# Designing a minibinder against FurA

The target is the transcriptional regulator FurA from Micrococcales.

Target sequence: MTAIADPSDLEALRASGLRATSGRLAVLAVLDETPHLDAETLRRRLGEHAPSLQAVHNILADLHRAGLVRRFEPARSSARFERLVHDNHHHAVCSVCGKVTDVACTTGEAPCLHGPTPPGFAVATAEVIFWGICDECVRPASE

Starting binder sequence: PHFHYYHMLEIQLTLAPDSPRKSRGRIPVEMDLNKYEGVRGYVLAVIEYELEGDRIRLLIPLRQ

This is the structural model for those sequences.
Amino acid sequence: MTAIADPSDLEALRASGLRATSGRLAVLAVLDETPHLDAETLRRRLGEHAPSLQAVHNILADLHRAGLVRRFEPARSSARFERLVHDNHHHAVCSVCGKVTDVACTTGEAPCLHGPTPPGFAVATAEVIFWGICDECVRPASE
Amino acid sequence: PHFHYYHMLEIQLTLAPDSPRKSRGRIPVEMDLNKYEGVRGYVLAVIEYELEGDRIRLLIPLRQ
């Protein structure tokens, strides 16, 4: 069963100069429903007729370059992907299970930081990752 | 799902294409959110660190 194409996804692909292939539409549809997926997990959600993992990586790279997908790579973890929403949120990552949640950007503008940068640096974005322990991974006093 | 607590802050900077320096920094910090009180619904944190010999100061707005 093919994922249902969102008309706004069609328009976004065409506006960015990308052909609206079934693979690109399917990847966007999965990310519209579920953020923070790595490429392997995303491929599994595409189902039996999913492109190869390499093709999924290539699709994600094209979508990222086109500004439709956000990529972030927590330390010692695989890259995660989500739809680009210009709210400039940050992420929290569980150090035990790798679960990711959004942390709101209170300024609303990239890089979502205040203060001057030093000479020689022009910051475009800041990926702020809060490492923590989620409620599901916290155990009472003993394990 | 909620996080029980946070123990580290990782910052990765992406520099603009015209930045004279081409570098990506990661700054792990430990943060106790209960020690930061801010204006009307969020807390401000000031983080100073060095990246490639340059001192960088960031102000991170946090929510409670």

All structures and outcomes here are computed predictions about the binding interface, not measurements.

## The edge strand and the fold around it

Problem: Binder Leu13, on the first strand, rests against target Ala126. Is the Leu13 to Asn variant predicted to outperform the starting design at binding?

Solution: No, it underperforms by a wide margin and cannot be placed reliably on the target. A polar amide probably suits this nonpolar spot poorly. The starting design remains the running best.

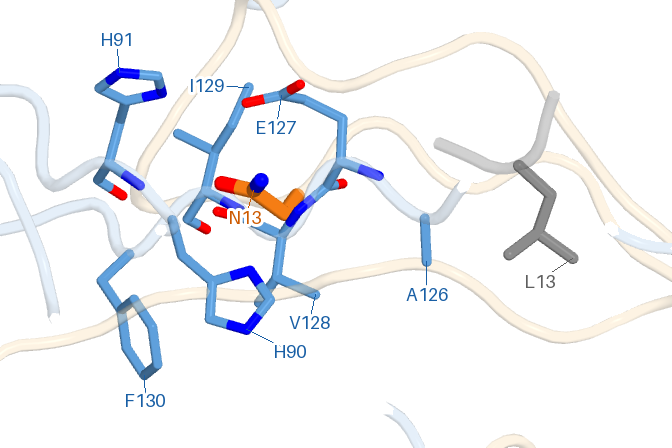
Leu13 to Asn overlaid on the earlier pose, with the old side chain gray, the new one orange and target residues, including Ala126 and Val128, blue. Dashes in these pictures mark polar contacts in a single prediction; a bond that most other predictions lack is treated as absent in the text.

Problem: Binder Lys22 lies in a loop and has no lasting contact with the target. In predicted binding, is Lys22 to Ile an improvement or a regression?

Solution: An improvement, and it is carried forward. Ile22 makes no lasting contact either, though binder Pro1 now meets target Thr101. The benefit may be indirect.

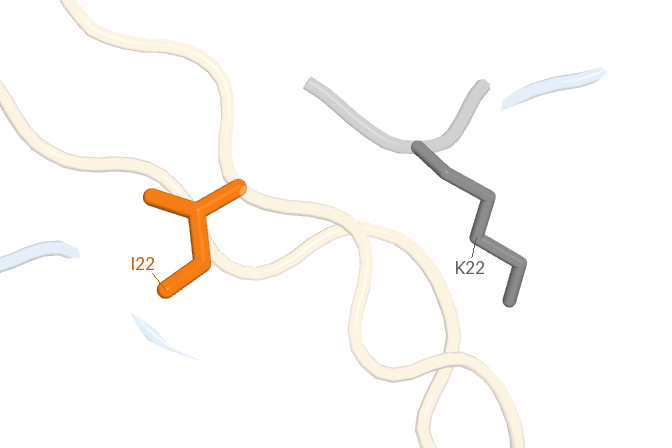
Lys22 to Ile, overlaid in the new pose, with no target residue near enough to show.

Problem: In the running best, binder Ile56, on the fourth strand, has no consistent target partner. Is the Ile56 to Val variant expected to bind less or more avidly?

Solution: Far less avidly. Val56 touches target Pro118 and binder Leu62 reaches target Phe130, so the contacts do not explain the loss.

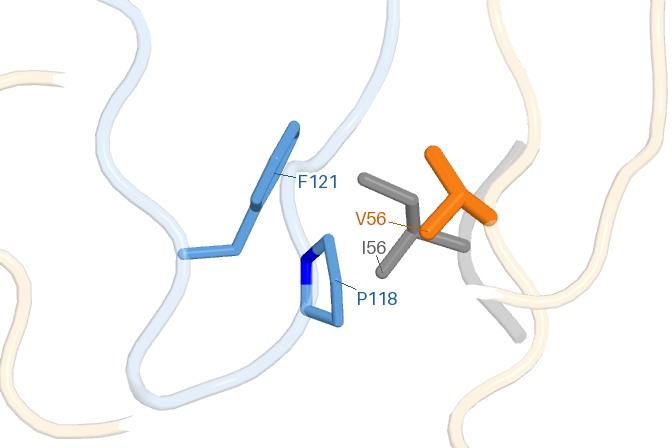
Ile56 to Val, overlaid in the new pose, near target Pro118 and Phe121.

Problem: Next along, binder Arg57 also lacks a regular partner. Does Arg57 to Trp make modelled binding less effective?

Solution: No, it is about equally effective, and Arg57 stays. Trp57 lies against target His114 and their backbones form a hydrogen bond, a reminder that added contact need not bring a gain.

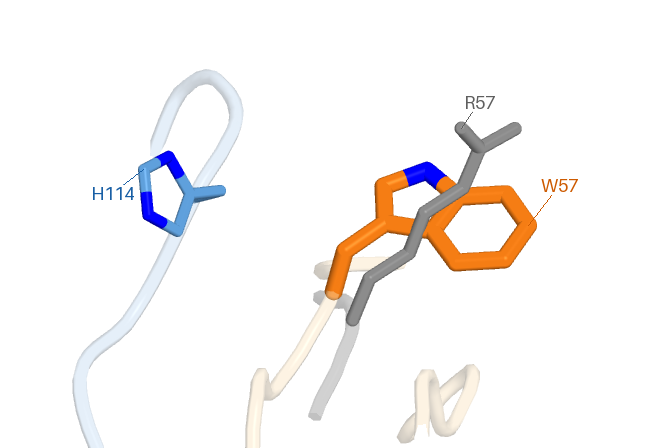
Arg57 to Trp beside target His114.

Problem: Binder Leu15 ends the first strand, against target Phe121. Does the Leu15 to Trp variant outperform the running best in predicted binding?

Solution: No, it underperforms. Trp15 spreads over target Phe121, Ala122 and Val123, and binder Leu62 meets target Phe130. The large ring may cover more surface yet fit less comfortably.

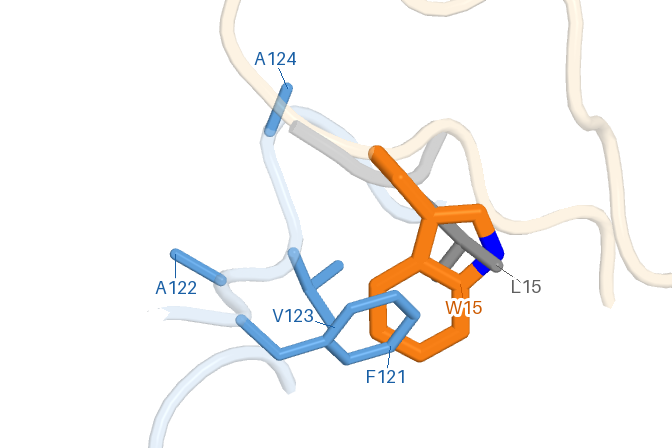
Leu15 to Trp with target Phe121 through Ala124.

Problem: Binder Tyr42, on the third strand, does not consistently reach the target. For computed binding, is Tyr42 to Trp an improvement or a regression?

Solution: A regression. Trp42 gains no stable contact, so the cause may lie within the binder's own fold.

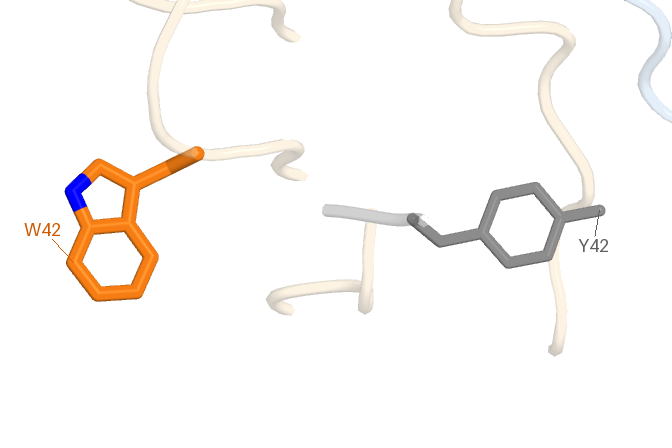
Tyr42 to Trp, overlaid in the new pose, with no target residue close by.

Problem: At the same site, would a Tyr42 to Asp variant be expected to bind less or more avidly than the running best?

Solution: Far less avidly, again without engaging the target from this position. A larger ring costs something and a small acid costs more, which suggests that tyrosine helps support the fold.

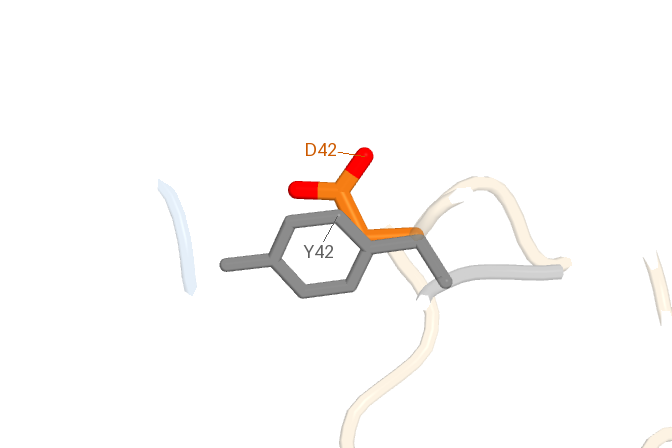
Tyr42 to Asp, overlaid in the new pose, with no target residue in range.

Problem: Return to binder Leu13, which touches target Ala126. Does Leu13 to Phe render the binder less effective in predicted binding?

Solution: Yes, much less effective, and its placement becomes uncertain. Since both Asn and Phe fare badly, the site probably needs leucine's shape as well as its nonpolar character.

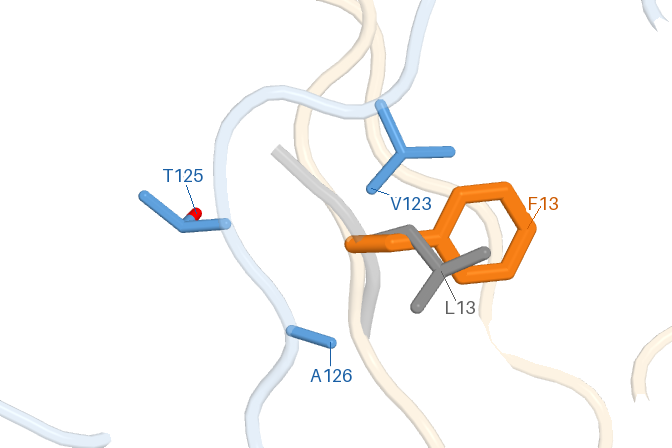
Leu13 to Phe near target Val123, Thr125 and Ala126.

## The middle of the strand and the binder's loops

Problem: Binder Glu10 nestles against target Pro74, Ala75 and Ile129. It pairs backbones with Ile129 and hydrogen-bonds to target Trp131 and the Ala75 backbone. Is the Glu10 to Ala variant predicted to outperform the running best?

Solution: No, it falls far short, and no dependable complex emerges. Alanine cannot form side-chain hydrogen bonds, so it likely gives up a bridge between two parts of the target.

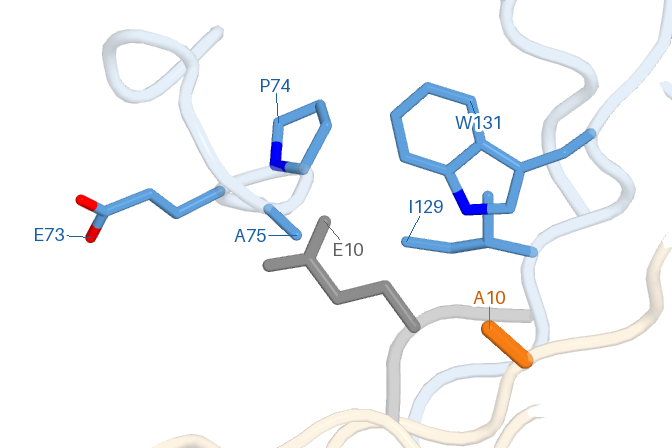
Glu10 to Ala among target Pro74, Ala75, Ile129 and Trp131.

Problem: Binder Met8 lies against target Trp131 and pairs with its backbone, while binder Arg26 (second strand) and Glu52 (a loop) have no firm contacts. In predicted binding, is combining Met8 to Leu, Arg26 to Glu and Glu52 to Asp an improvement or a regression?

Solution: Neither; it performs on par and is not kept. Leu8 preserves both interactions, Glu26 grazes target Phe121, and binder Arg21 gains contacts with target Pro119 through Phe121. Leucine seems a fair substitute, though opposing effects could be cancelling.

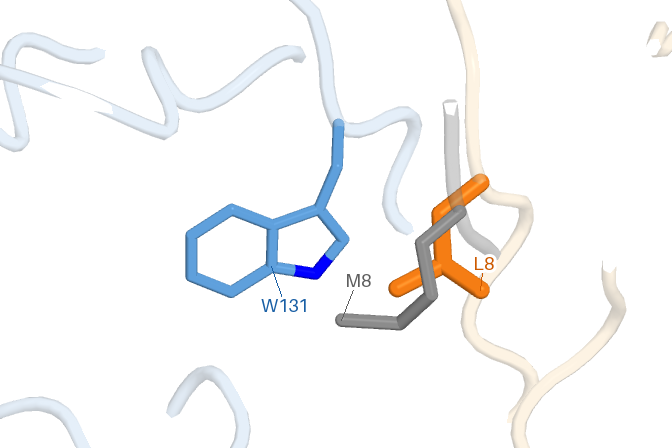
Met8 to Leu beside target Trp131.

Problem: In the N-terminal loop, binder Phe3 sits among target Ala92, Val93, Cys94, Thr101, Gly132, Ile133 and Cys134. Binder Glu10 bridges target Ala75 and Trp131, and the binder's loop residue Asp54 has no settled partner. With Phe3 to Leu, Glu10 to Thr and Asp54 to Glu, is the variant expected to bind less or more avidly?

Solution: Far less avidly, with no clear docking position. Threonine may be too short to replace Glu10, but the mutations' effects cannot be separated.

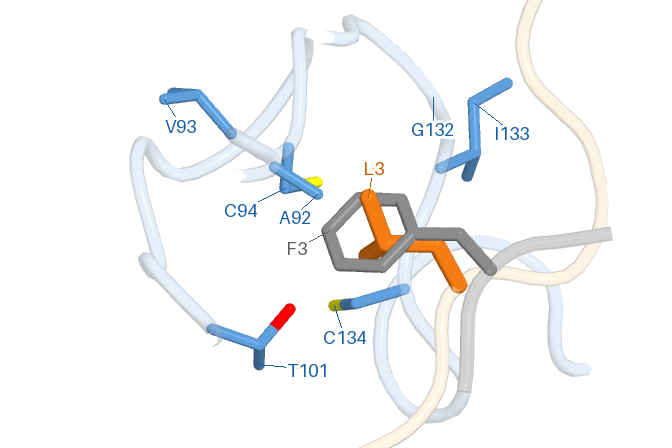
Phe3 to Leu amid target Ala92, Cys94, Thr101 and Ile133.

Problem: Binder Phe3 occupies that pocket, Met8 meets target Trp131, and binder Arg57 is unengaged. Do Phe3 to Ile, Met8 to Tyr and Arg57 to Trp together make modelled binding less effective?

Solution: Yes, far less effective. Ile3 and Tyr8 keep their predecessors' partners, and Trp57 again finds target His114. Some contacts appear elsewhere, while binder Pro1 leaves target Thr101. Trp57 is neutral alone, so suspicion falls on position 3, position 8 or both.

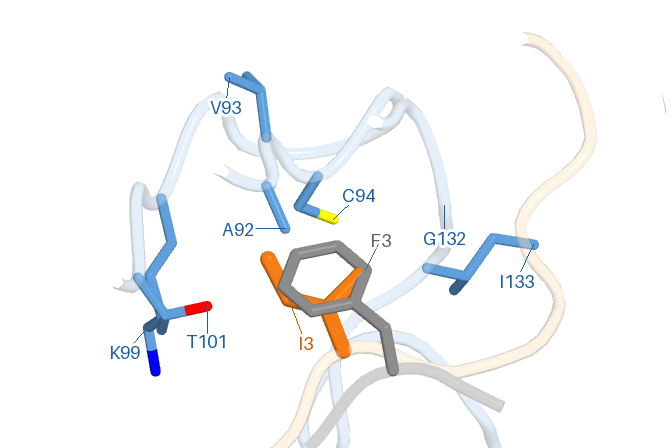
Phe3 to Ile near target Ala92, Cys94, Lys99 and Ile133.

Problem: Binder Leu51 sits in a loop without a persistent target contact. Does the Leu51 to Tyr variant outperform the running best in computed binding?

Solution: No, it underperforms, even though Tyr51 reaches target Phe121. As with binder Trp15, extra bulk near this ring may be hard to accommodate.

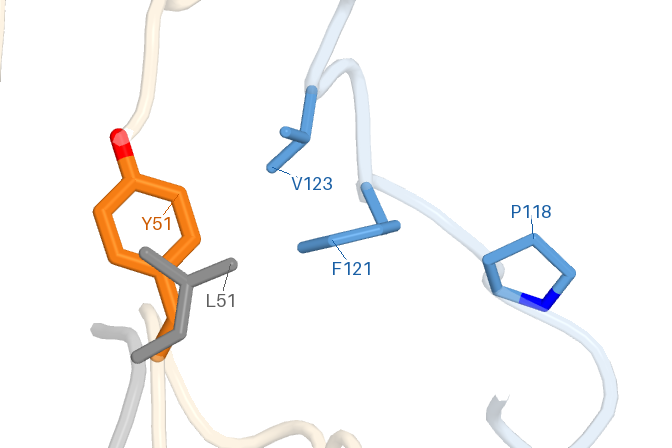
Leu51 to Tyr near target Pro118, Phe121 and Val123.

Problem: Consider binder Glu10 again, bonded to target Ala75 and Trp131. In predicted binding, is Glu10 to Gly an improvement or a regression?

Solution: A large regression, leaving the bound arrangement in doubt. Glycine may loosen the strand, but the likely reason shared with Ala and Thr is the missing long, hydrogen-bonding side chain.

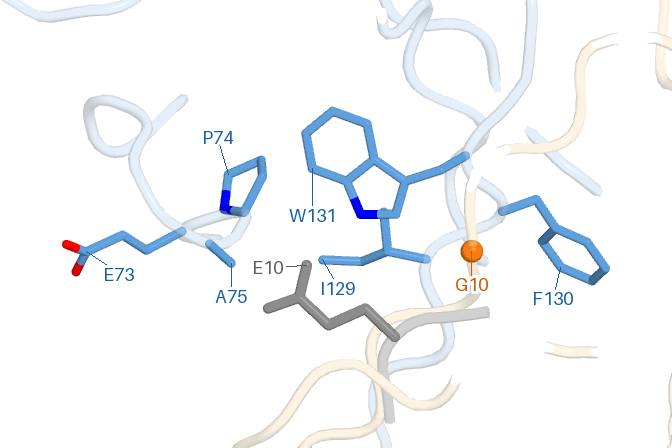
Glu10 to Gly overlaid on the earlier pose, with target Pro74, Ala75, Ile129 and Trp131.

Problem: Binder Phe3, Met8 and Leu15 touch the target's Ala92 pocket, Trp131 and Phe121, respectively. Is a variant with Phe3 to Leu, Met8 to Glu and Leu15 to Tyr expected to bind less or more avidly?

Solution: Far less avidly. Leu3 no longer reaches target Cys94 or Thr101, Glu8 stays on target Trp131, and Tyr15 adds target Val123. An underfilled pocket, a charge beside a ring and bulk at position 15 could each contribute.

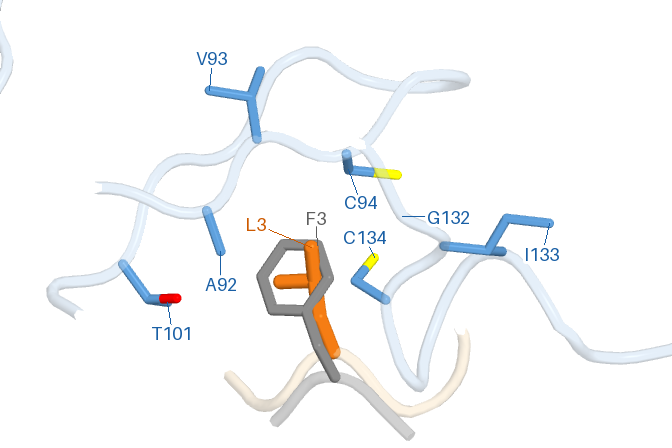
Phe3 to Leu with target Val93, Cys94, Thr101 and Cys134.

## Around target Phe130 and along the paired strand

Problem: Binder Leu9, on the first strand, leans on target Phe130. Does Leu9 to Tyr render the binder less effective in predicted binding?

Solution: No, more effective, and this becomes the running best. Tyr9 keeps the same partner, while binder Leu13 and Ile27 reach target Pro118 and binder Ser19 meets target Ala122. The gain may reflect a shift in how the binder sits.

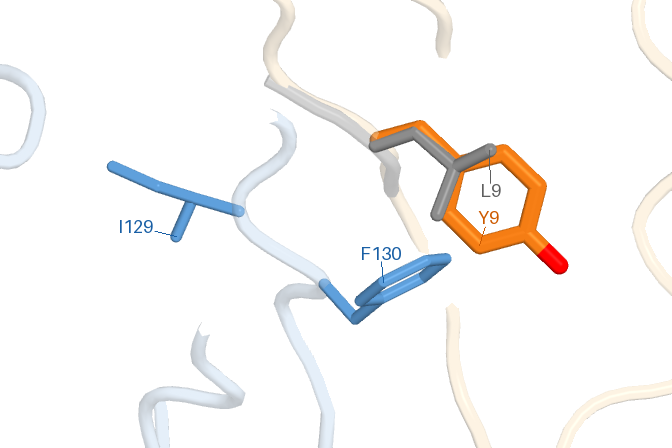
Leu9 to Tyr beside target Ile129 and Phe130.

Problem: Beside the pocket-filling Phe3, binder His4 pairs backbones with target Ile133 and touches target Val138. Binder Met8 still meets target Trp131. Is a variant with Phe3 to Met, His4 to Met and Met8 to Leu predicted to outperform the running best?

Solution: No, it underperforms greatly, and its position on the target is unresolved. Leu8 appears tolerated in an earlier combination, making the loop mutations the likelier cause.

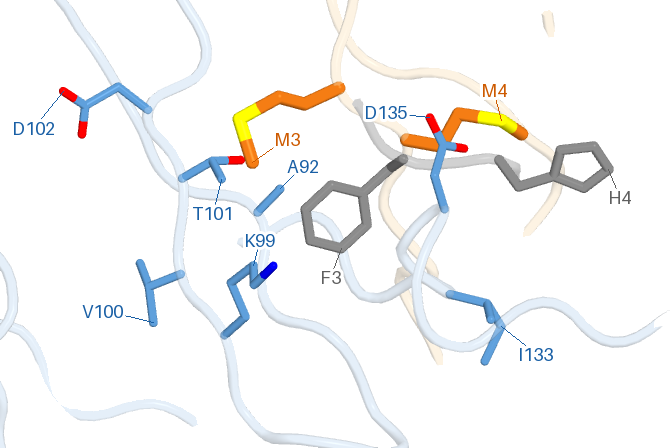
Phe3 to Met and His4 to Met overlaid on the earlier pose, near target Ala92, Thr101, Ile133 and Asp135.

Problem: Binder Ile11 (first strand) skims target Leu113 and Glu127, and binder Glu30 (second strand) brushes target His114. The binder's loop residue Ala16 touches target Ala122 and pairs with its backbone. For computed binding, are Ile11 to Leu, Ala16 to Val and Glu30 to Arg together an improvement or a regression?

Solution: A large regression. Leu11 settles on target Leu113, Val16 adds target Val123 and Ala124, and Arg30 grazes target His114 and Gly115. Binder Ser19 loses target Ala122, perhaps through crowding, but no single mutation can be blamed.

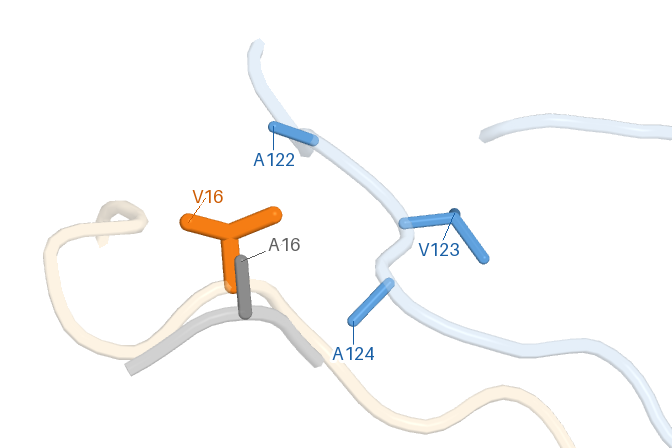
Ala16 to Val with target Ala122, Val123 and Ala124.

Problem: Binder Tyr9 rests on target Phe130, and binder Glu30 brushes target His114. Binder Gln12 hydrogen-bonds to the backbones of target Glu73 and Glu127. With Tyr9 to Val, Gln12 to Met and Glu30 to Ile, is the variant expected to bind less or more avidly?

Solution: More avidly, and all three are kept. Val9 stays on target Phe130, Met12 retains only the backbone bond to target Glu127, and Ile30 lightly touches target His114 and Gly115. Valine and isoleucine favor strands and may steady the sheet, but the credit cannot be divided.

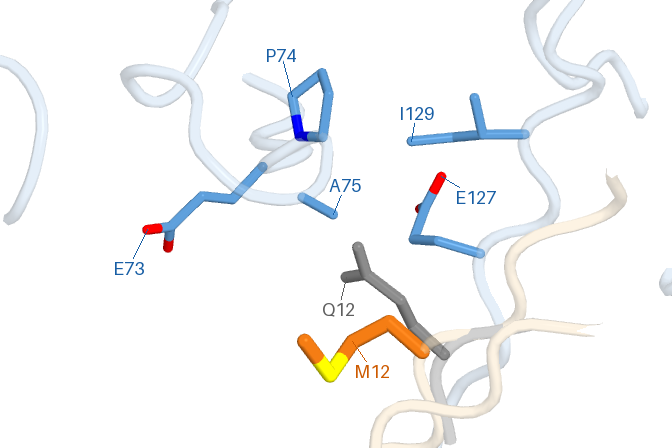
Gln12 to Met near target Glu73, Pro74, Glu127 and Ile129.

## The whole interface

That variant is the overall best, predicted to bind far better than the start. Its net mutations are Leu9 to Val, Gln12 to Met, Lys22 to Ile and Glu30 to Ile.

Final binder sequence: PHFHYYHMVEIMLTLAPDSPRISRGRIPVIMDLNKYEGVRGYVLAVIEYELEGDRIRLLIPLRQ

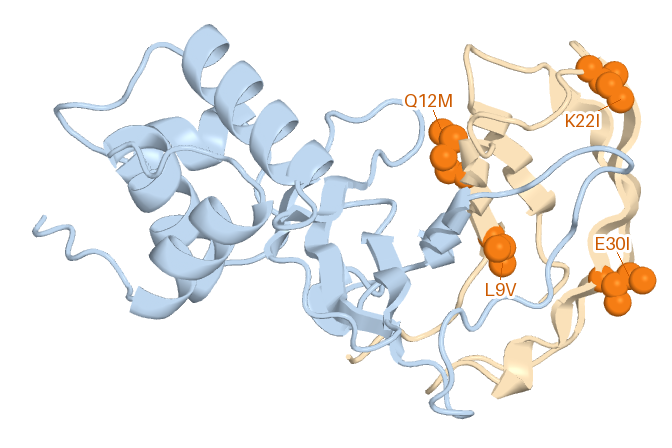
The final complex, with the target pale blue, the binder pale orange and side chains that differ from the start as orange spheres.

The predictions favor a binder whose first strand and flanking loops pair backbones with the target between Ala122 and Asp135. In the confidently modelled final complex, another binder loop joins in, with Tyr36 and Val39 against target Phe130.

Along the binder's strand, the predictions favor glutamate at 10, bridging target Ala75 and Trp131, and medium-sized, nonpolar leucines at 13 and 15. They also favor keeping aromatic Phe3 in its pocket, although it is only ever replaced alongside other mutations. Binder position 9 can meet target Phe130 with Leu, Tyr or Val, so a ring seems optional, and Met or Leu appears to serve at 8. Isoleucine is preferred to lysine at 22.

The predictions argue against shortening binder Glu10, putting Asn or Phe at 13, or adding large rings near target Phe121. Binder Tyr42 and Ile56 are also best retained: a residue with little direct contact can still matter, and extra contacts alone do not ensure better predicted binding.